Q: Which surface of the monooxygenase ydhR, from Pseudomonadota, does this 90-residue minibinder cover?

Target: MIIEIVSFRLPEGTTQEDVLADARAVVAQWQSDPDLIRKHFARAEDGSHAGIYIWPSREAAQRAHDADWIARFQARTGTVPSFSYFDVFMLIDNEAGTVREFPID

Starting binder: SKEEKARRERFKLAMEKEKIVNSGEKLSAEEIKKLVERLFKIVENMPPEEAEKAVKNGMVFFTAILKKNPDVANEVKKFLAEKYLKFASQ

Modelled complex:
């Protein structure tokens, strides 16, 4: 299990309404992804944005965020996204009432 | 400003094209040509360097759309080339 953070800054003058409209445009893509466990669309305190993804593996993340996806993202937003990856070794889920452990390969 | 409005319209068009790429719906040549015409109308209100970048970025989306619509790809590519040549000759 991994966390992927895709960070970017949209052009000056982009409103939060524009950001929400952009997010709505990709809902079907992420709902239909066979591997994606969860995605949060988030705004940082400094006004930059992130997609925060929970994937079962790094391969699943890289299949979704392939070269074509990156090219379209750059063409749409005018920005190069940055990617950060975290191997999840333990999860406390208070909504489910569970603690899960994951082997790090 | 006229430039600021053009940038917002370009972004809206890019969002629409991304949705099309992900939808799985087939498009007619006429429908794709309308998207091409929108792009070239939008860039008329941009500085030349910015307009050229917007056209090149738009081609990324048209390439993706045409991969999903192979039956009309040759007709649309010809239309795109004609629009690009007119744009580049200015």
């Amino acid at each position: 299990m991994i966390i992927e953070i895709v960070s970017f800054r949209l052009p000056e003058g982009t409103t939060q309404e524009d950001v929400l409209a952009d997010a709505r445009a990709v809902v079907a893509q992420w709902q239909s992804d066979p591997d994606l466990i969860r995605k949060h669309f988030a705004r940082a305190e400094d006004g930059s944005h992130a997609g925060i993804y929970i994937w079962p593996s790094r391969e699943a993340a890289q299949r979704a965020h392939d070269a074509d996806w990156i090219a379209r993202f750059q063409a749409r937003t005018g920005t190069v996204p940055s990617f950060s990856y975290f191997d999840v070794f333990m999860l406390i889920d208070n909504e489910a009432g569970t603690v899960r452990e994951f082997p790090i390969d | 400003s006229k430039e600021e409005k053009a940038r917002r319209e370009r972004f809206k068009l890019a969002m629409e094209k991304e949705k099309i790429v992900n939808s799985g719906e087939k498009l007619s040549a006429e429908e794709i040509k309308k998207l091409v015409e929108r792009l070239f109308k939008i860039v008329e209100n941009m500085p030349p360097e910015e307009a050229e970048k917007a056209v090149k970025n738009g081609m990324v989306f048209f390439t993706a759309i045409l991969k999903k619509n192979p039956d009309v790809a040759n007709e649309v590519k010809k239309f795109l080339a004609e629009k690009y040549l007119k744009f580049a000759s200015q």

A: Mainly two helical stretches. One runs from D18 to Q29 and includes the acidic D18 and D22. The other runs from A71 to T77, with the small A75 near the basic R72 and R76. Binder helix 1 reaches both, and helix 3 lies against the second. All structures and outcomes here are computed predictions, unconfirmed by experiment.

Q: What does K to Y at position 19 of the binder do?

A: K19, in helix 1, only grazes target A25. The variant ranks lower than the start. It has no reliable pose, so contacts cannot explain why.

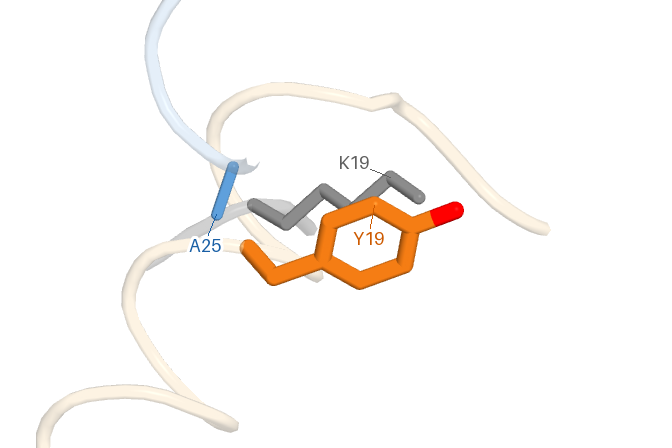
K to Y at position 19 near target A25, with the old side chain gray, the new one orange and target residues blue. The close-ups each come from a single predicted structure, whose polar contacts are dashed; the description keeps to bonds found in a majority of the models.

Q: And S to T at position 23?

A: S23, also in helix 1, makes no lasting target contact. Predicted binding is weaker, and the placement is uncertain. Threonine's branched side chain may suit the helix less well.

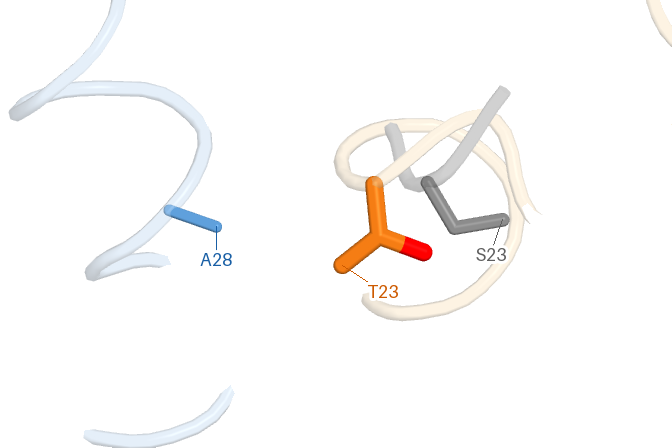
S to T at position 23, with target A28.

Q: What about F to Q at position 11 with F to I at position 61?

A: F11 in helix 1 rests on target D18, D22 and R76, and F61 in helix 3 on target R72, A75 and R76. The pair is computed to be unfavorable, with no dependable pose. Lost packing is plausible, but neither edit can be singled out.

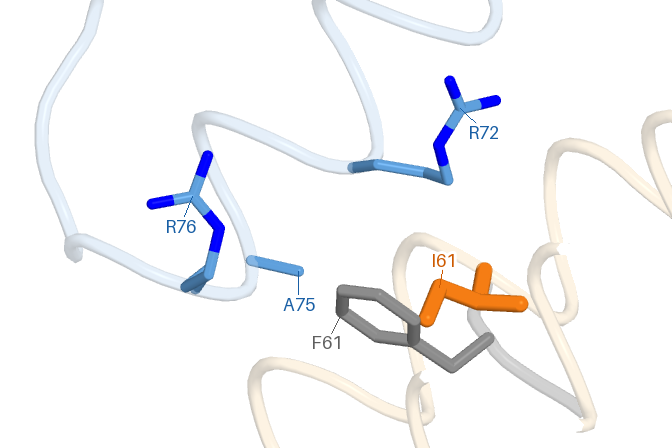
F to I at position 61, with target R72, A75 and R76.

Q: N to E at position 22, with K to M at position 67?

A: N22 in helix 1 hydrogen-bonds to target Q29, while K67 in helix 3 has no steady partner on the target. This variant ranks lower and docks ambiguously, perhaps because a longer, charged side chain fits poorly beside Q29.

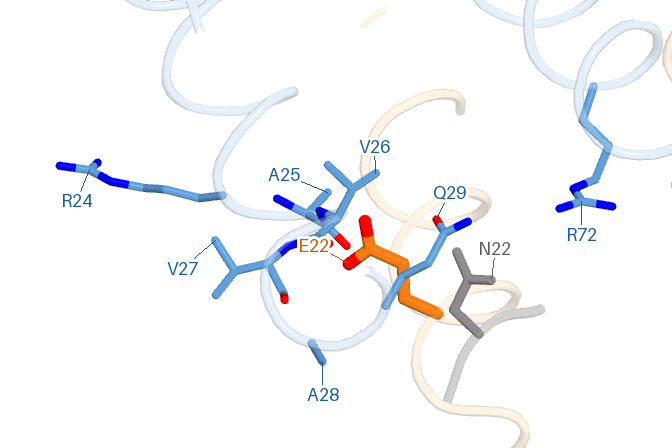
N to E at position 22, overlaid on the earlier pose near target A25, Q29 and R72.

Q: How does A to G at position 64 fare?

A: A64 in helix 3 just brushes target R72. The edit is expected to reduce affinity. No clear pose emerges; glycine's flexibility may loosen the helix.

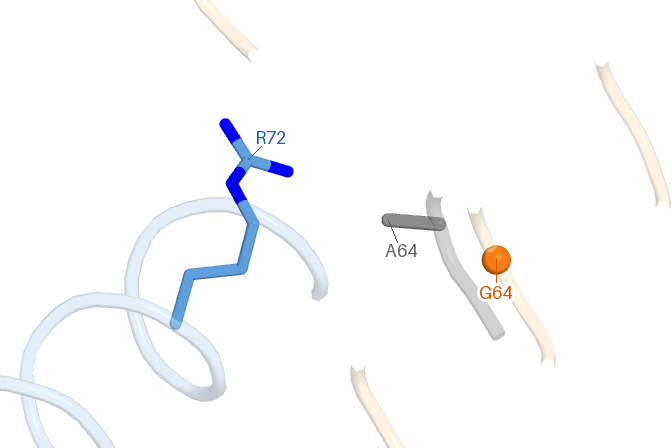
A to G at position 64, overlaid on the earlier pose near target R72.

Q: N to Y at position 22, plus N to M at position 57?

A: N22 bonds to target Q29, and N57 in helix 3 sits against target A75. The variant is expected to be a weaker binder, with an unresolved placement. Either larger side chain might crowd its site.

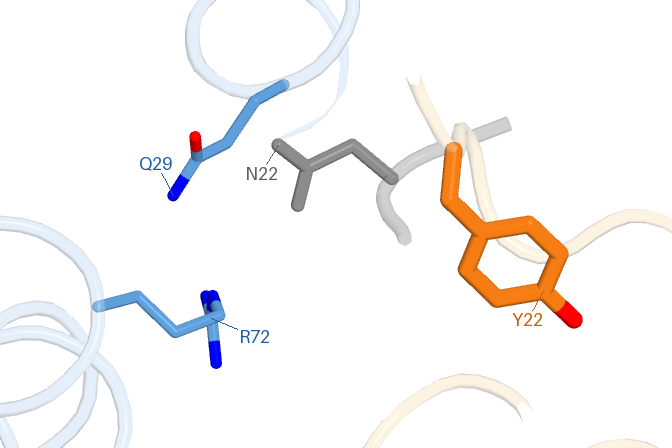
N to Y at position 22, overlaid on the earlier pose near target Q29 and R72.

Q: What of N to R at position 57 alone?

A: This replaces the asparagine against target A75, and it ranks lower. The pose is uncertain, though a positive charge could be unwelcome near target R72 and R76.

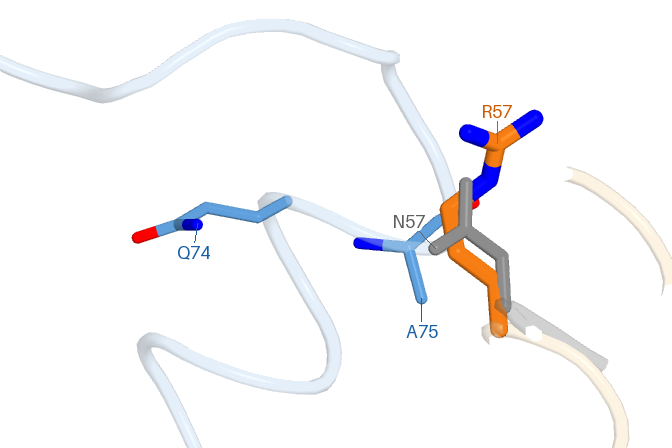
N to R at position 57, overlaid on the earlier pose near target Q74 and A75.

Q: K to R at position 12, together with M to I at position 15?

A: Both lie in helix 1. K12 has no stable target contact, and M15 packs against target A21 and D22. Predicted binding is stronger, so both edits enter the running best. R12 forms a salt bridge with target D18, while I15 keeps methionine's partners. Arginine's broad charged tip pairs well with a carboxylate and may explain the gain, but the edits are not tested separately.

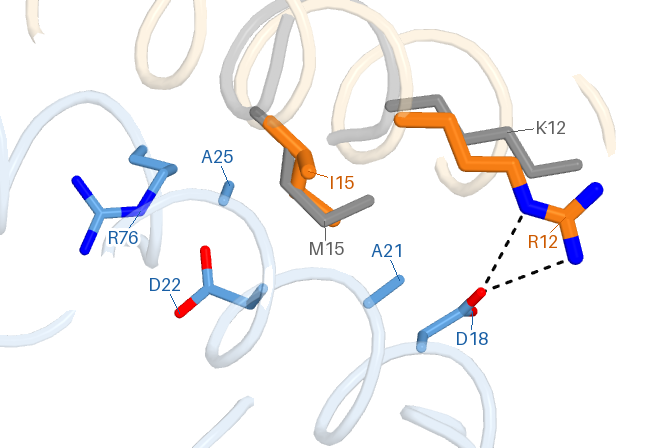
K to R at position 12 and M to I at position 15, with target D18, A21 and D22.

Q: On that background, what does N to Q at position 69 do?

A: N69 sits in a binder loop without steady target contact. The variant ranks far lower than the running best and cannot be placed reliably. The contacts offer no explanation.

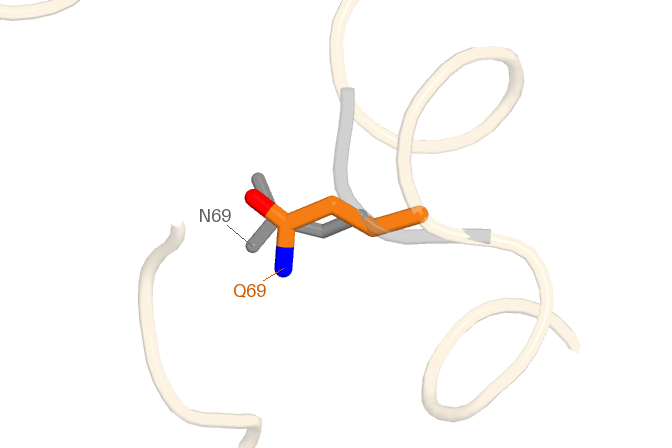
N to Q at position 69, overlaid on the earlier pose, with no target residue close enough to draw.

Q: And R to N at position 8?

A: R8 in helix 1 forms a salt bridge with target D18 in the starting design but only skims it in the running best. The edit is computed to be strongly unfavorable, leaving no trustworthy pose. Positive charge near the acidic patch may still matter, or asparagine may weaken the helix.

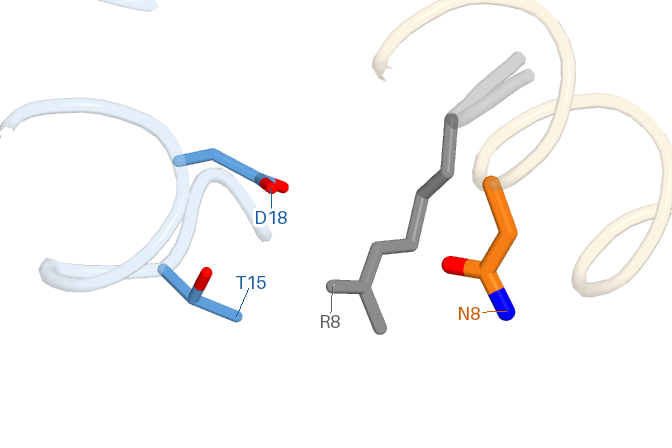
R to N at position 8, overlaid on the earlier pose near target T15 and D18.

Q: R to E at position 12, with N to D at position 22?

A: R12 pairs with target D18, and N22 bonds to target Q29. Predicted binding is much weaker, with no settled pose. E12 would probably repel D18, although the edit at position 22 may also contribute.

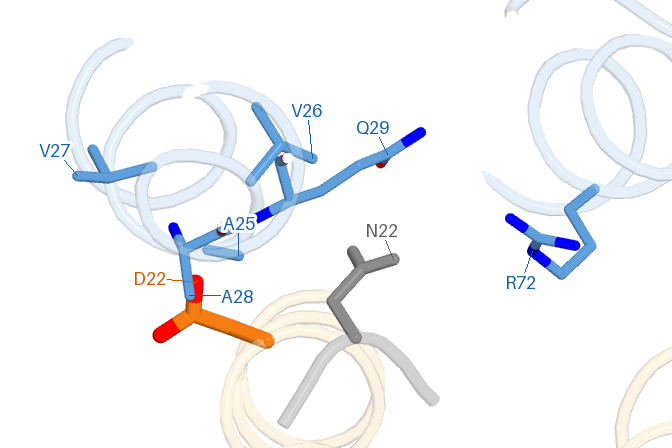
N to D at position 22, overlaid on the earlier pose near target A25, Q29 and R72.

Q: How about K to Y at position 19 with M to L at position 46?

A: K19 now rests on target A25, while M46, in a binder loop, has no consistent target contact. The variant ranks far lower. Its placement is unclear, and contacts do not reveal which edit is responsible.

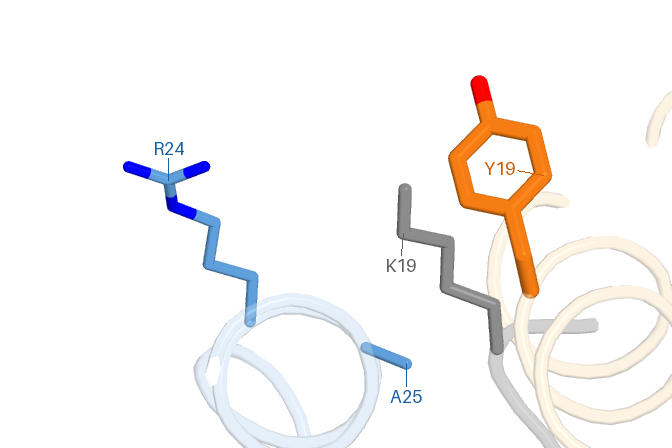
K to Y at position 19, with target R24 and A25.

Q: What happens with F to L at position 61?

A: F61 lies against target R72, A75 and R76. The edit is expected to enhance affinity greatly, and joins R12 and I15 in the running best. L61 keeps the same partners. Elsewhere, binder N22 gains a hydrogen bond to the backbone of target A25, and binder A64 settles against target R72 as binder V21 leaves it. Leucine, smaller but still hydrophobic, may fit better among the alanine and the arginine stems, letting both binder helices adjust.

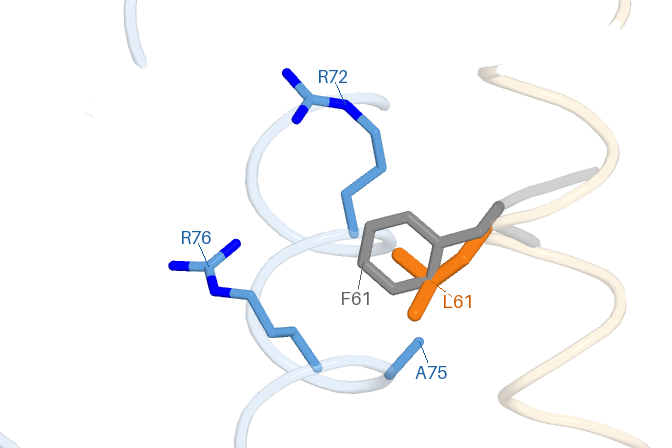
F to L at position 61, with target R72, A75 and R76.

Q: And K to Y at position 19 on this running best?

A: K19 still rests on target A25. Predicted binding is essentially unchanged, and the edit is not kept. Y19 also contacts A25, while binder V60 loses target A71 and binder A64 loses target R72. Since the same edit ranks lower in the starting design, its effect seems to depend on the surrounding interface.

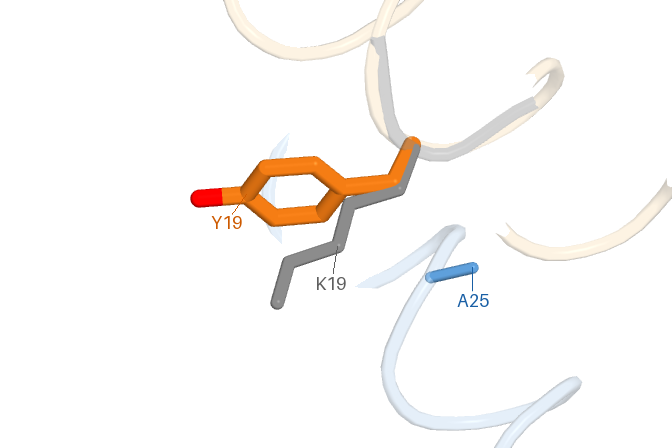
K to Y at position 19, with target A25.

Q: R to V at position 10, with E to W at position 18?

A: In helix 1, R10 hydrogen-bonds to the backbone of target A75 and R76. Binder E18 forms salt bridges with target R72 and R76 and packs against V26 and R76. The variant is expected to be a much weaker binder.

V10 has no lasting contact, and W18 lies against both arginines without pairing their charges. Binder V60 and L61 lose target R72, and V60 also loses target A71. New packing, of binder R8 on target G13 and binder F11 on target L10 and T77, apparently cannot compensate. Lost polar anchoring is the likely cause, with each edit's share unknown.

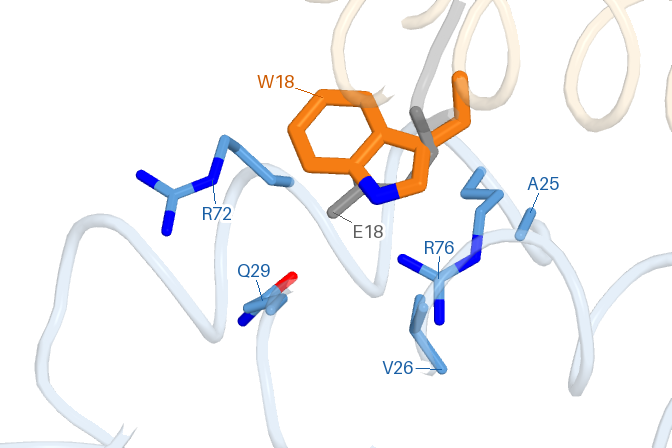
E to W at position 18, with target V26, R72 and R76.

Q: What does F to Y at position 40 do?

A: F40 in helix 2 has no steady contact with the target. The variant ranks about level with the running best and is not carried forward. Y40 makes none either, so its hydroxyl probably leaves the interface alone.

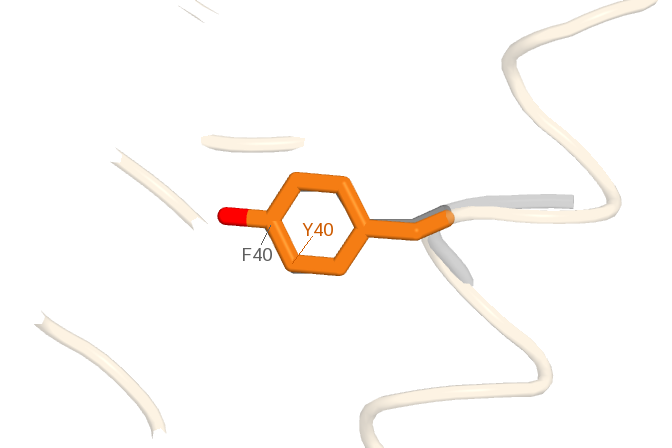
F to Y at position 40, with no target residue close enough to draw.

Q: N to D at position 22, with V to L at position 60?

A: N22 bonds to the backbone of target A25 and leans on Q29. V60 in helix 3 covers target A71, R72 and A75. The pair is expected to reduce affinity sharply, and no reliable pose remains. Aspartate lacks asparagine's side-chain hydrogen-bond donor, and leucine may crowd the target helix; either could contribute.

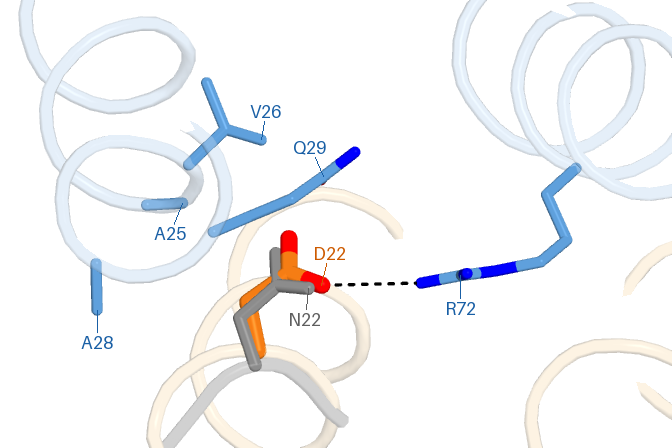
N to D at position 22, with target A25, Q29 and R72.

Q: Which design comes out best overall?

A: The one with K to R at position 12, M to I at position 15 and F to L at position 61. It ranks far higher than the start, and its interface is predicted with confidence.

Final binder: SKEEKARRERFRLAIEKEKIVNSGEKLSAEEIKKLVERLFKIVENMPPEEAEKAVKNGMVLFTAILKKNPDVANEVKKFLAEKYLKFASQ

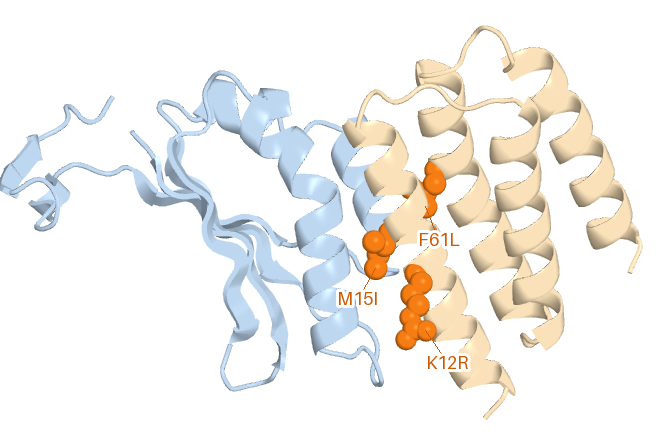
The final complex, with the target pale blue, the binder pale orange and the side chains that differ from the start as orange spheres.

Q: So what does this target want from a binder?

A: The predictions favor complementary charges along binder helix 1: arginines at positions 8 and 12 near target D18, and glutamate at 18 facing target R72 and R76. They also favor keeping the hydrogen-bond donors R10 and N22, which reach the target's backbone.

For packing, binder F11 and I15 cover the area around target D22, while N57, V60, L61 and A64 line the target helix bearing R72 and A75. Leucine in place of phenylalanine at 61 is the clearest single predicted gain.

The predictions argue against asparagine at 8, threonine at 23, arginine at 57, glycine at 64 and glutamine at 69, so even positions with little direct contact deserve care. Acidic residues at 12 or 22, and losing R10 and E18, also look unfavorable, though that evidence comes only from paired edits.